Scientist: The target is ribosome maturation factor RimP from Pyrodictiaceae, possibly a single domain of it: MMGCKSRLKELIGEELSEEDICKIAVFAVKALKPVLDRVRLPLRGLDYFEIDPEGPRVIVKLVKPVDLVAEAYIDMSPDGVELSLELALEPGLNKSRVETMLANRIEESGEFMGVREYDLSYDPQRGTLTMLFESNLVTELPSVNVIKEIVTDVVSQLQGRG

The starting binder is this nanobody: QVQLVESGGGLVQPGGSLRLSCAASGITFIIRYMGWYRQAPGKQRELVARSYKRNPIEYADSVKGRFTISRDNDKSTVYLQMNSLKPEDTAVYYCNIRTWDPPALRSYDSWGQGTQVTVSS

How does it sit on the target?

Colleague: It has no reliably predicted placement. All structures and binding changes here are computed, not measured. Numbering runs sequentially along each chain, without an antibody scheme, and every substitution is in the binder.

Scientist: Is binding preserved with Asn55Leu + Leu105Arg?

Colleague: No, predicted binding is reduced, so the starting design stays. CDR2 trades an amide for a hydrophobic side chain, and CDR3 gains a positive charge. Neither design docks convincingly, so contacts cannot explain the drop.

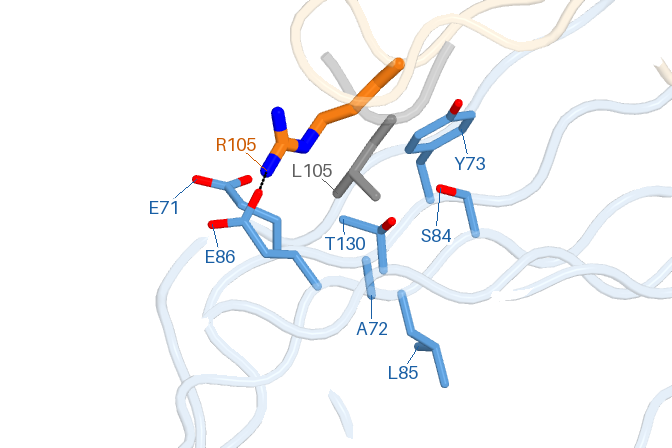
Leu105Arg near target Glu71, Tyr73 and Ser84, with the old side chain gray, the new one orange and target residues blue. In every panel, a dashed line is a polar contact in that particular model; some don't hold up in repeat predictions, and the text doesn't count them.

Scientist: Tighter or looser after Arg32Phe + Pro102Ala?

Colleague: Looser, by prediction, and the pair is dropped. CDR1 swaps a charge for an aromatic ring and CDR3 loses a rigid proline, but the placement remains too uncertain to interpret.

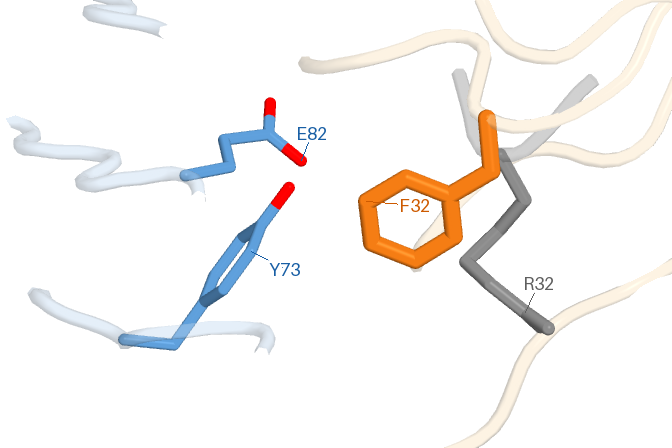
Arg32Phe near target Tyr73 and Glu82, with the old binder laid onto the new pose.

Scientist: Is binding enhanced by Asn55Ser?

Colleague: Yes, predicted binding is enhanced, making this the current lead. The nanobody now has a defined placement, with its CDR2 Ser55 hydrogen-bonding to the backbone of target Arg116 and, through its own backbone, to target Glu117. A small polar residue probably fits well against this strand.

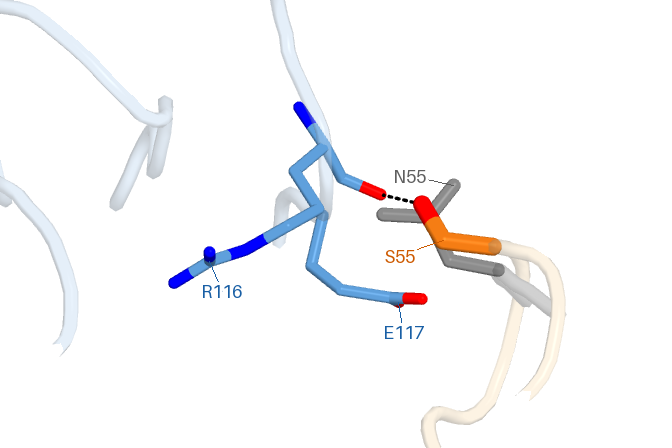
Asn55Ser beside target Arg116 and Glu117.

Scientist: Does Arg50Asn + Trp100Met weaken or strengthen the grip?

Colleague: It greatly weakens the predicted grip, and the placement becomes uncertain again. In the current lead, CDR2 Arg50 forms a salt bridge with target Asp79, while CDR3 Trp100 lies against target Asp119, Thr130, Met131 and Leu132. Losing the charge, the broad ring or both could be responsible. Both originals stay.

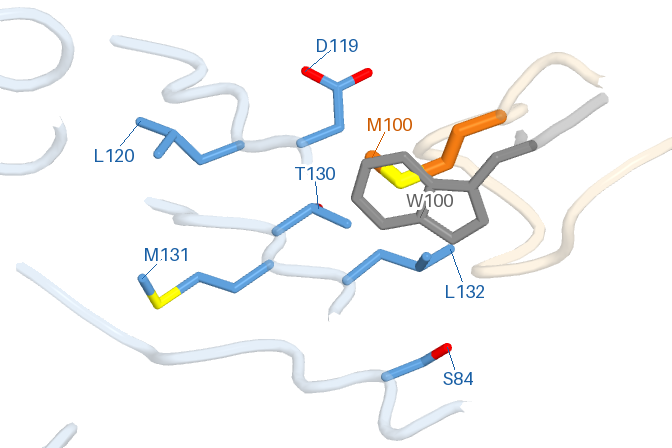
Trp100Met among target Asp119, Thr130, Met131 and Leu132.

Scientist: I only have budget for improvements. Does Tyr33Arg + Leu105Pro qualify?

Colleague: It does; predicted binding rises sharply, and both are carried forward. In CDR1, Tyr33 only grazes target Asp79 and Glu134, whereas arginine forms salt bridges with both, despite approaching positive target Arg116. In CDR3, proline gives up most of leucine's packing but keeps target Tyr73 and adds a backbone hydrogen bond to target Ser84. Binder Arg98 also switches from target Asp75 to Glu134. Charge pairing and a stiffer loop may both help; this step cannot separate them.

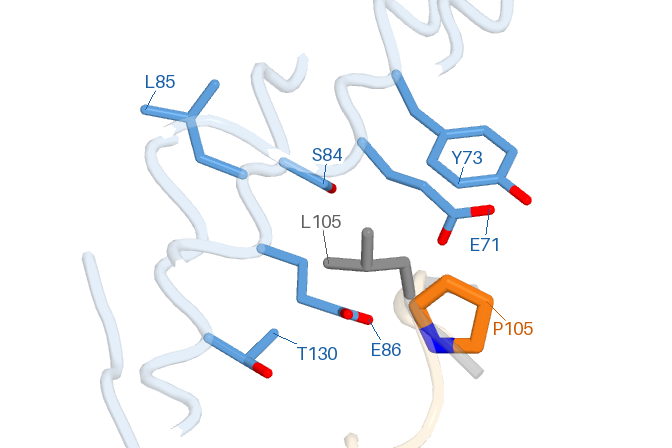
Leu105Pro near target Tyr73, Ser84 and Glu86.

Scientist: How does Arg32Glu fare against the current lead?

Colleague: It fares worse in the prediction and is set aside. Binder Arg32 pairs with target Glu82, Asp119 and Glu134 and rests on Leu132. Glutamate loses those contacts and puts a negative charge near the first two, probably causing repulsion.

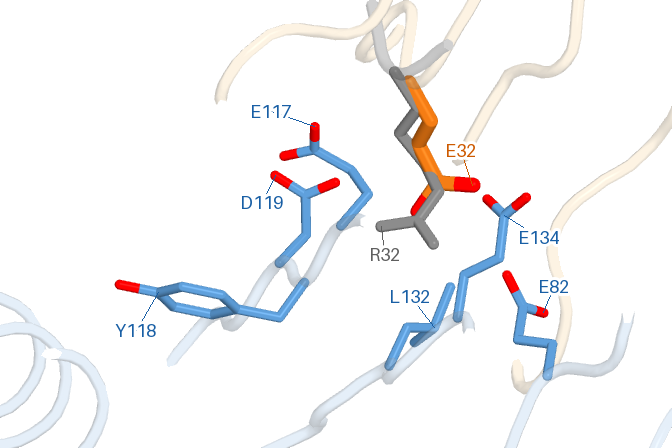
Arg32Glu among target Glu82, Asp119, Leu132 and Glu134.

Scientist: Is binding preserved with Arg98Asn?

Colleague: No, predicted binding falls steeply, leaving no dependable placement. Asparagine is short and neutral, so it cannot reproduce the salt bridge from CDR3 Arg98 to target Glu134. That arginine may anchor the loop, and it stays.

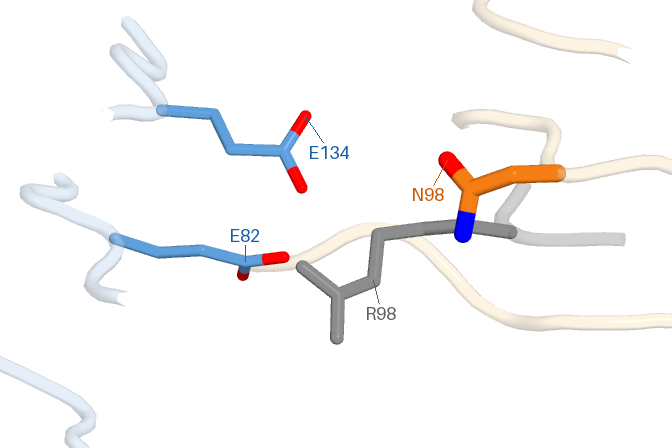
Arg98Asn near target Glu82 and Glu134.

Scientist: Tighter or looser after Tyr52Asp + Arg106Ile?

Colleague: Looser, as modelled, so neither is kept. Locally both look reasonable: CDR2 Asp52 replaces a hydrogen bond to target Arg116 with a salt bridge, and CDR3 Ile106 still contacts target Ile59 and Tyr73 while removing a like charge near Arg57. However, binder Arg32 and Arg50 lose their bridges to target Glu134 and Asp79, respectively, which may outweigh those gains.

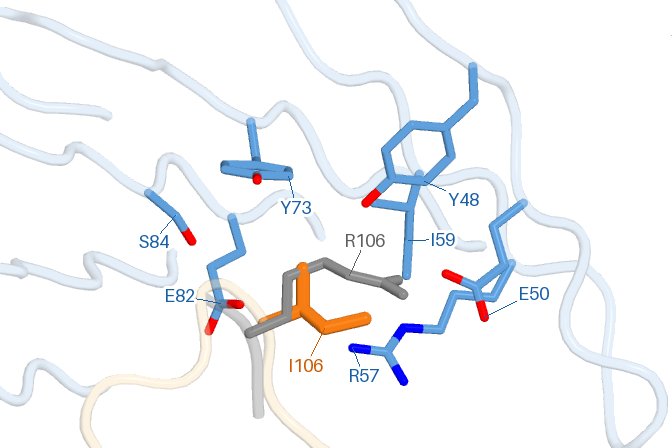
Arg106Ile near target Arg57, Ile59 and Tyr73.

Scientist: Does Lys53Leu enhance binding?

Colleague: No, predicted binding is greatly diminished, so CDR2 keeps its lysine. Leucine retains the backbone hydrogen bond to target Glu117 but loses the packing there and the salt bridge to target Asp119. A hydrophobic side chain seems poorly suited to these acidic neighbours.

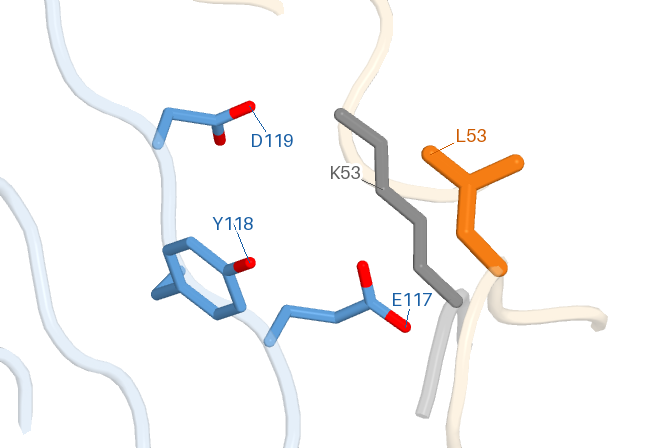
Lys53Leu beside target Glu117, Tyr118 and Asp119.

Scientist: Does the reversion Arg33Tyr weaken or strengthen the grip?

Colleague: It weakens the computed grip. Tyrosine leans on target Glu134 but cannot form arginine's salt bridges, and binder Arg50 also loses its bridge to target Asp79. This isolates binder Arg33 as a contributor when Pro105 is present, and it stays.

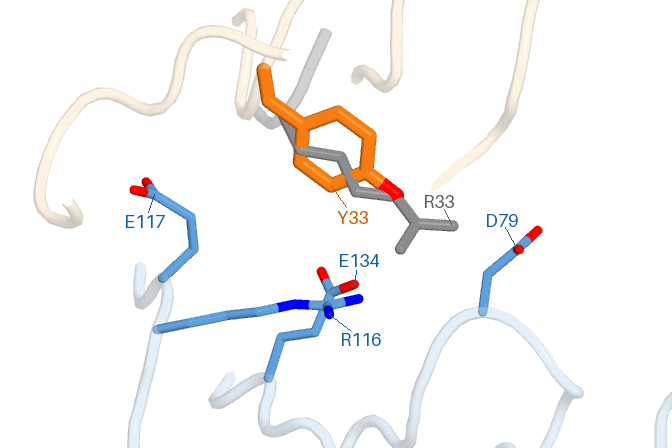
Arg33Tyr among target Asp79, Arg116, Glu117 and Glu134.

Scientist: Does Arg32Ile + Arg106Lys earn a place in my budget?

Colleague: It doesn't; predicted binding goes down. Binder Ile32 touches target Glu117 and Leu132 but forfeits the salt bridges. Binder Lys106 keeps the charge yet only brushes the surface, where arginine lies against target Ile59 and Tyr73. Binder Lys53 and Arg98 lose bridges too, so the cost cannot be assigned to either substitution.

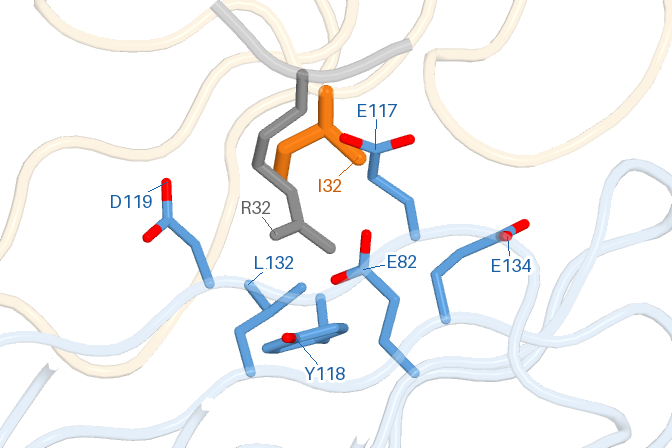
Arg32Ile among target Glu82, Glu117, Asp119, Leu132 and Glu134.

Scientist: How does Ile30Arg + Tyr108Thr compare with the current lead?

Colleague: It is predicted to fare better and takes over. CDR1 Ile30 hardly reaches target Asp119, whereas arginine forms a salt bridge with it and a hydrogen bond to the backbone of target Leu120, despite nearby Lys95. Binder Arg32 gives up Asp119, and binder Arg50 trades its bridge for hydrogen bonds to target Asn136 and the Asp79 backbone. CDR3 position 108 makes no persistent contact either way, so Arg30 is the likelier contributor, though it is not tested alone.

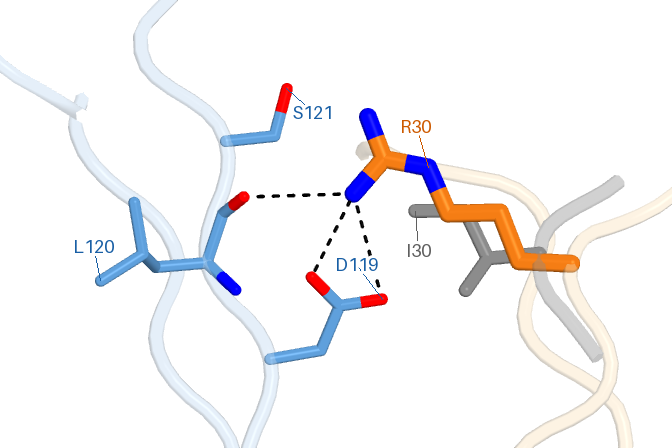
Ile30Arg beside target Asp119, Leu120 and Ser121.

Scientist: Is binding preserved with Asp101Asn + Ala104Arg?

Colleague: No, it is predicted to drop, so the current lead stands. In both versions of CDR3, position 101 has no lasting target contact and 104 merely skims target Thr130. Contacts shift around target Asp79 and Glu134 without clearly explaining the loss. Extra positive charge alone is apparently not enough.

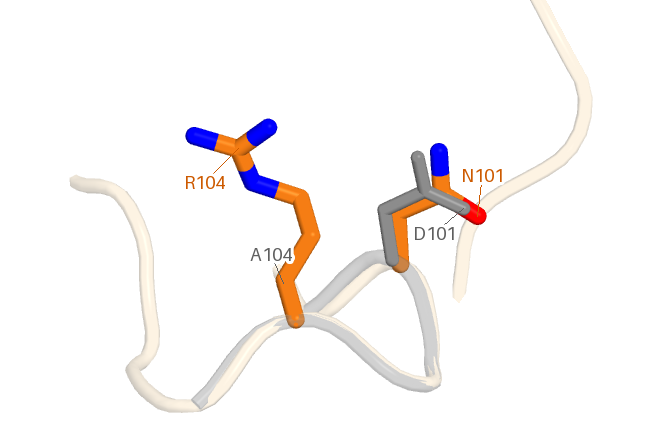
Asp101Asn + Ala104Arg, with no target residue close enough to be drawn.

Scientist: Tighter or looser after Tyr52Arg + Glu58Asp?

Colleague: Looser, by prediction, and both CDR2 substitutions are discarded. Binder Arg52 replaces tyrosine's hydrogen bond to target Glu134 with a salt bridge. But binder Asp58 loses glutamate's bridge to target Arg116 and hydrogen bond to Asn136, plausibly because it is one carbon shorter. Binder Arg50 also lets go of Asn136.

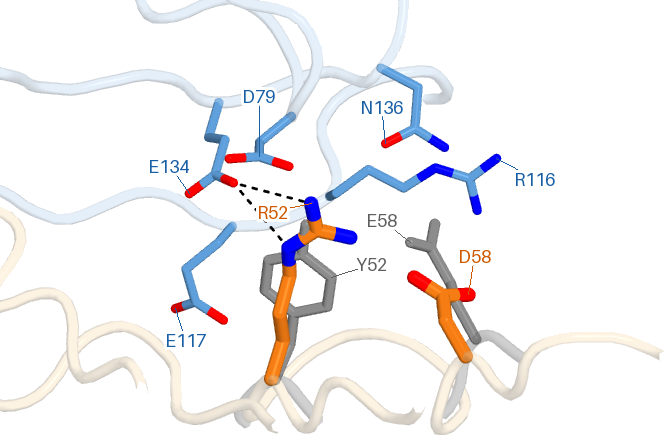
Tyr52Arg + Glu58Asp near target Arg116, Glu117, Glu134 and Asn136.

Scientist: Is binding enhanced by Arg30Tyr + Tyr52Trp?

Colleague: No, expected binding is much diminished, so neither is adopted. Binder Tyr30 rests on target Asp119 without arginine's salt bridge or hydrogen bond. Binder Trp52 covers target Arg116, Glu117 and Glu134 but loses the hydrogen bond to Glu134, which also loses its bridge to binder Arg33. Added packing and regained bridges from binder Arg32 and Arg50 apparently cannot compensate.

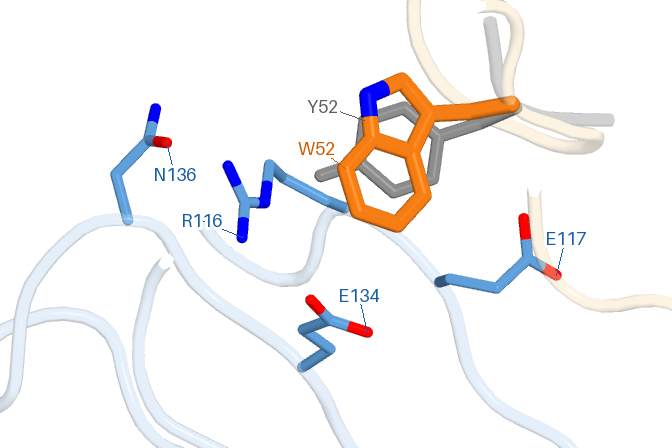
Tyr52Trp near target Arg116, Glu117, Glu134 and Asn136.

Scientist: Which design is best overall?

Colleague: The one carrying Ile30Arg + Tyr33Arg + Asn55Ser + Leu105Pro + Tyr108Thr, with a confidently modelled interface and far better predicted binding than the start: QVQLVESGGGLVQPGGSLRLSCAASGITFRIRRMGWYRQAPGKQRELVARSYKRSPIEYADSVKGRFTISRDNDKSTVYLQMNSLKPEDTAVYYCNIRTWDPPAPRSTDSWGQGTQVTVSS

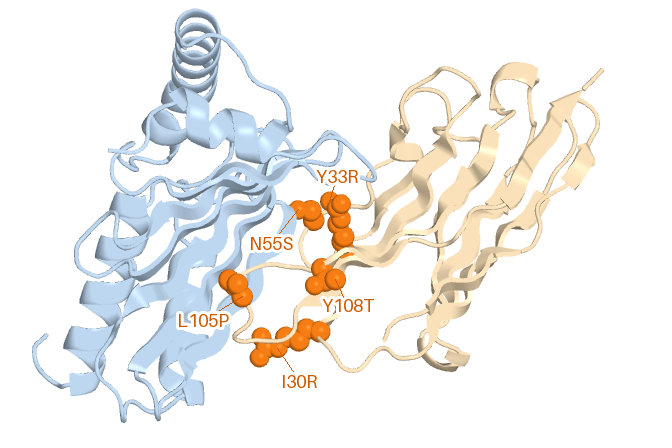
The final complex, with the target pale blue, the binder pale orange and side chains that differ from the start as orange spheres.

Scientist: What does this target want from a binder?

Colleague: The predictions favor long positive side chains that reach its acidic residues: binder Arg30 at target Asp119, Arg32 at target Glu82 and Glu134, and Arg33 and Arg98 also at Glu134. They prefer lysine to leucine at binder position 53, although its salt bridge is absent from the final interface.

Around target Arg116, they favor a small serine at binder position 55 and retaining binder Tyr52 and Glu58. Binder Trp100 packs around target Leu132, binder Pro105 and Arg106 meet target Tyr73, and binder Arg50 supplies hydrogen bonds. The evidence for binder positions 30, 50, 52, 58, 100, 105 and 106 comes from paired substitutions, so it is less certain.

The predictions argue against acidic or uncharged replacements for the interface's basic residues, trading polar contacts for aromatic bulk, and adding positive charge where it has no partner.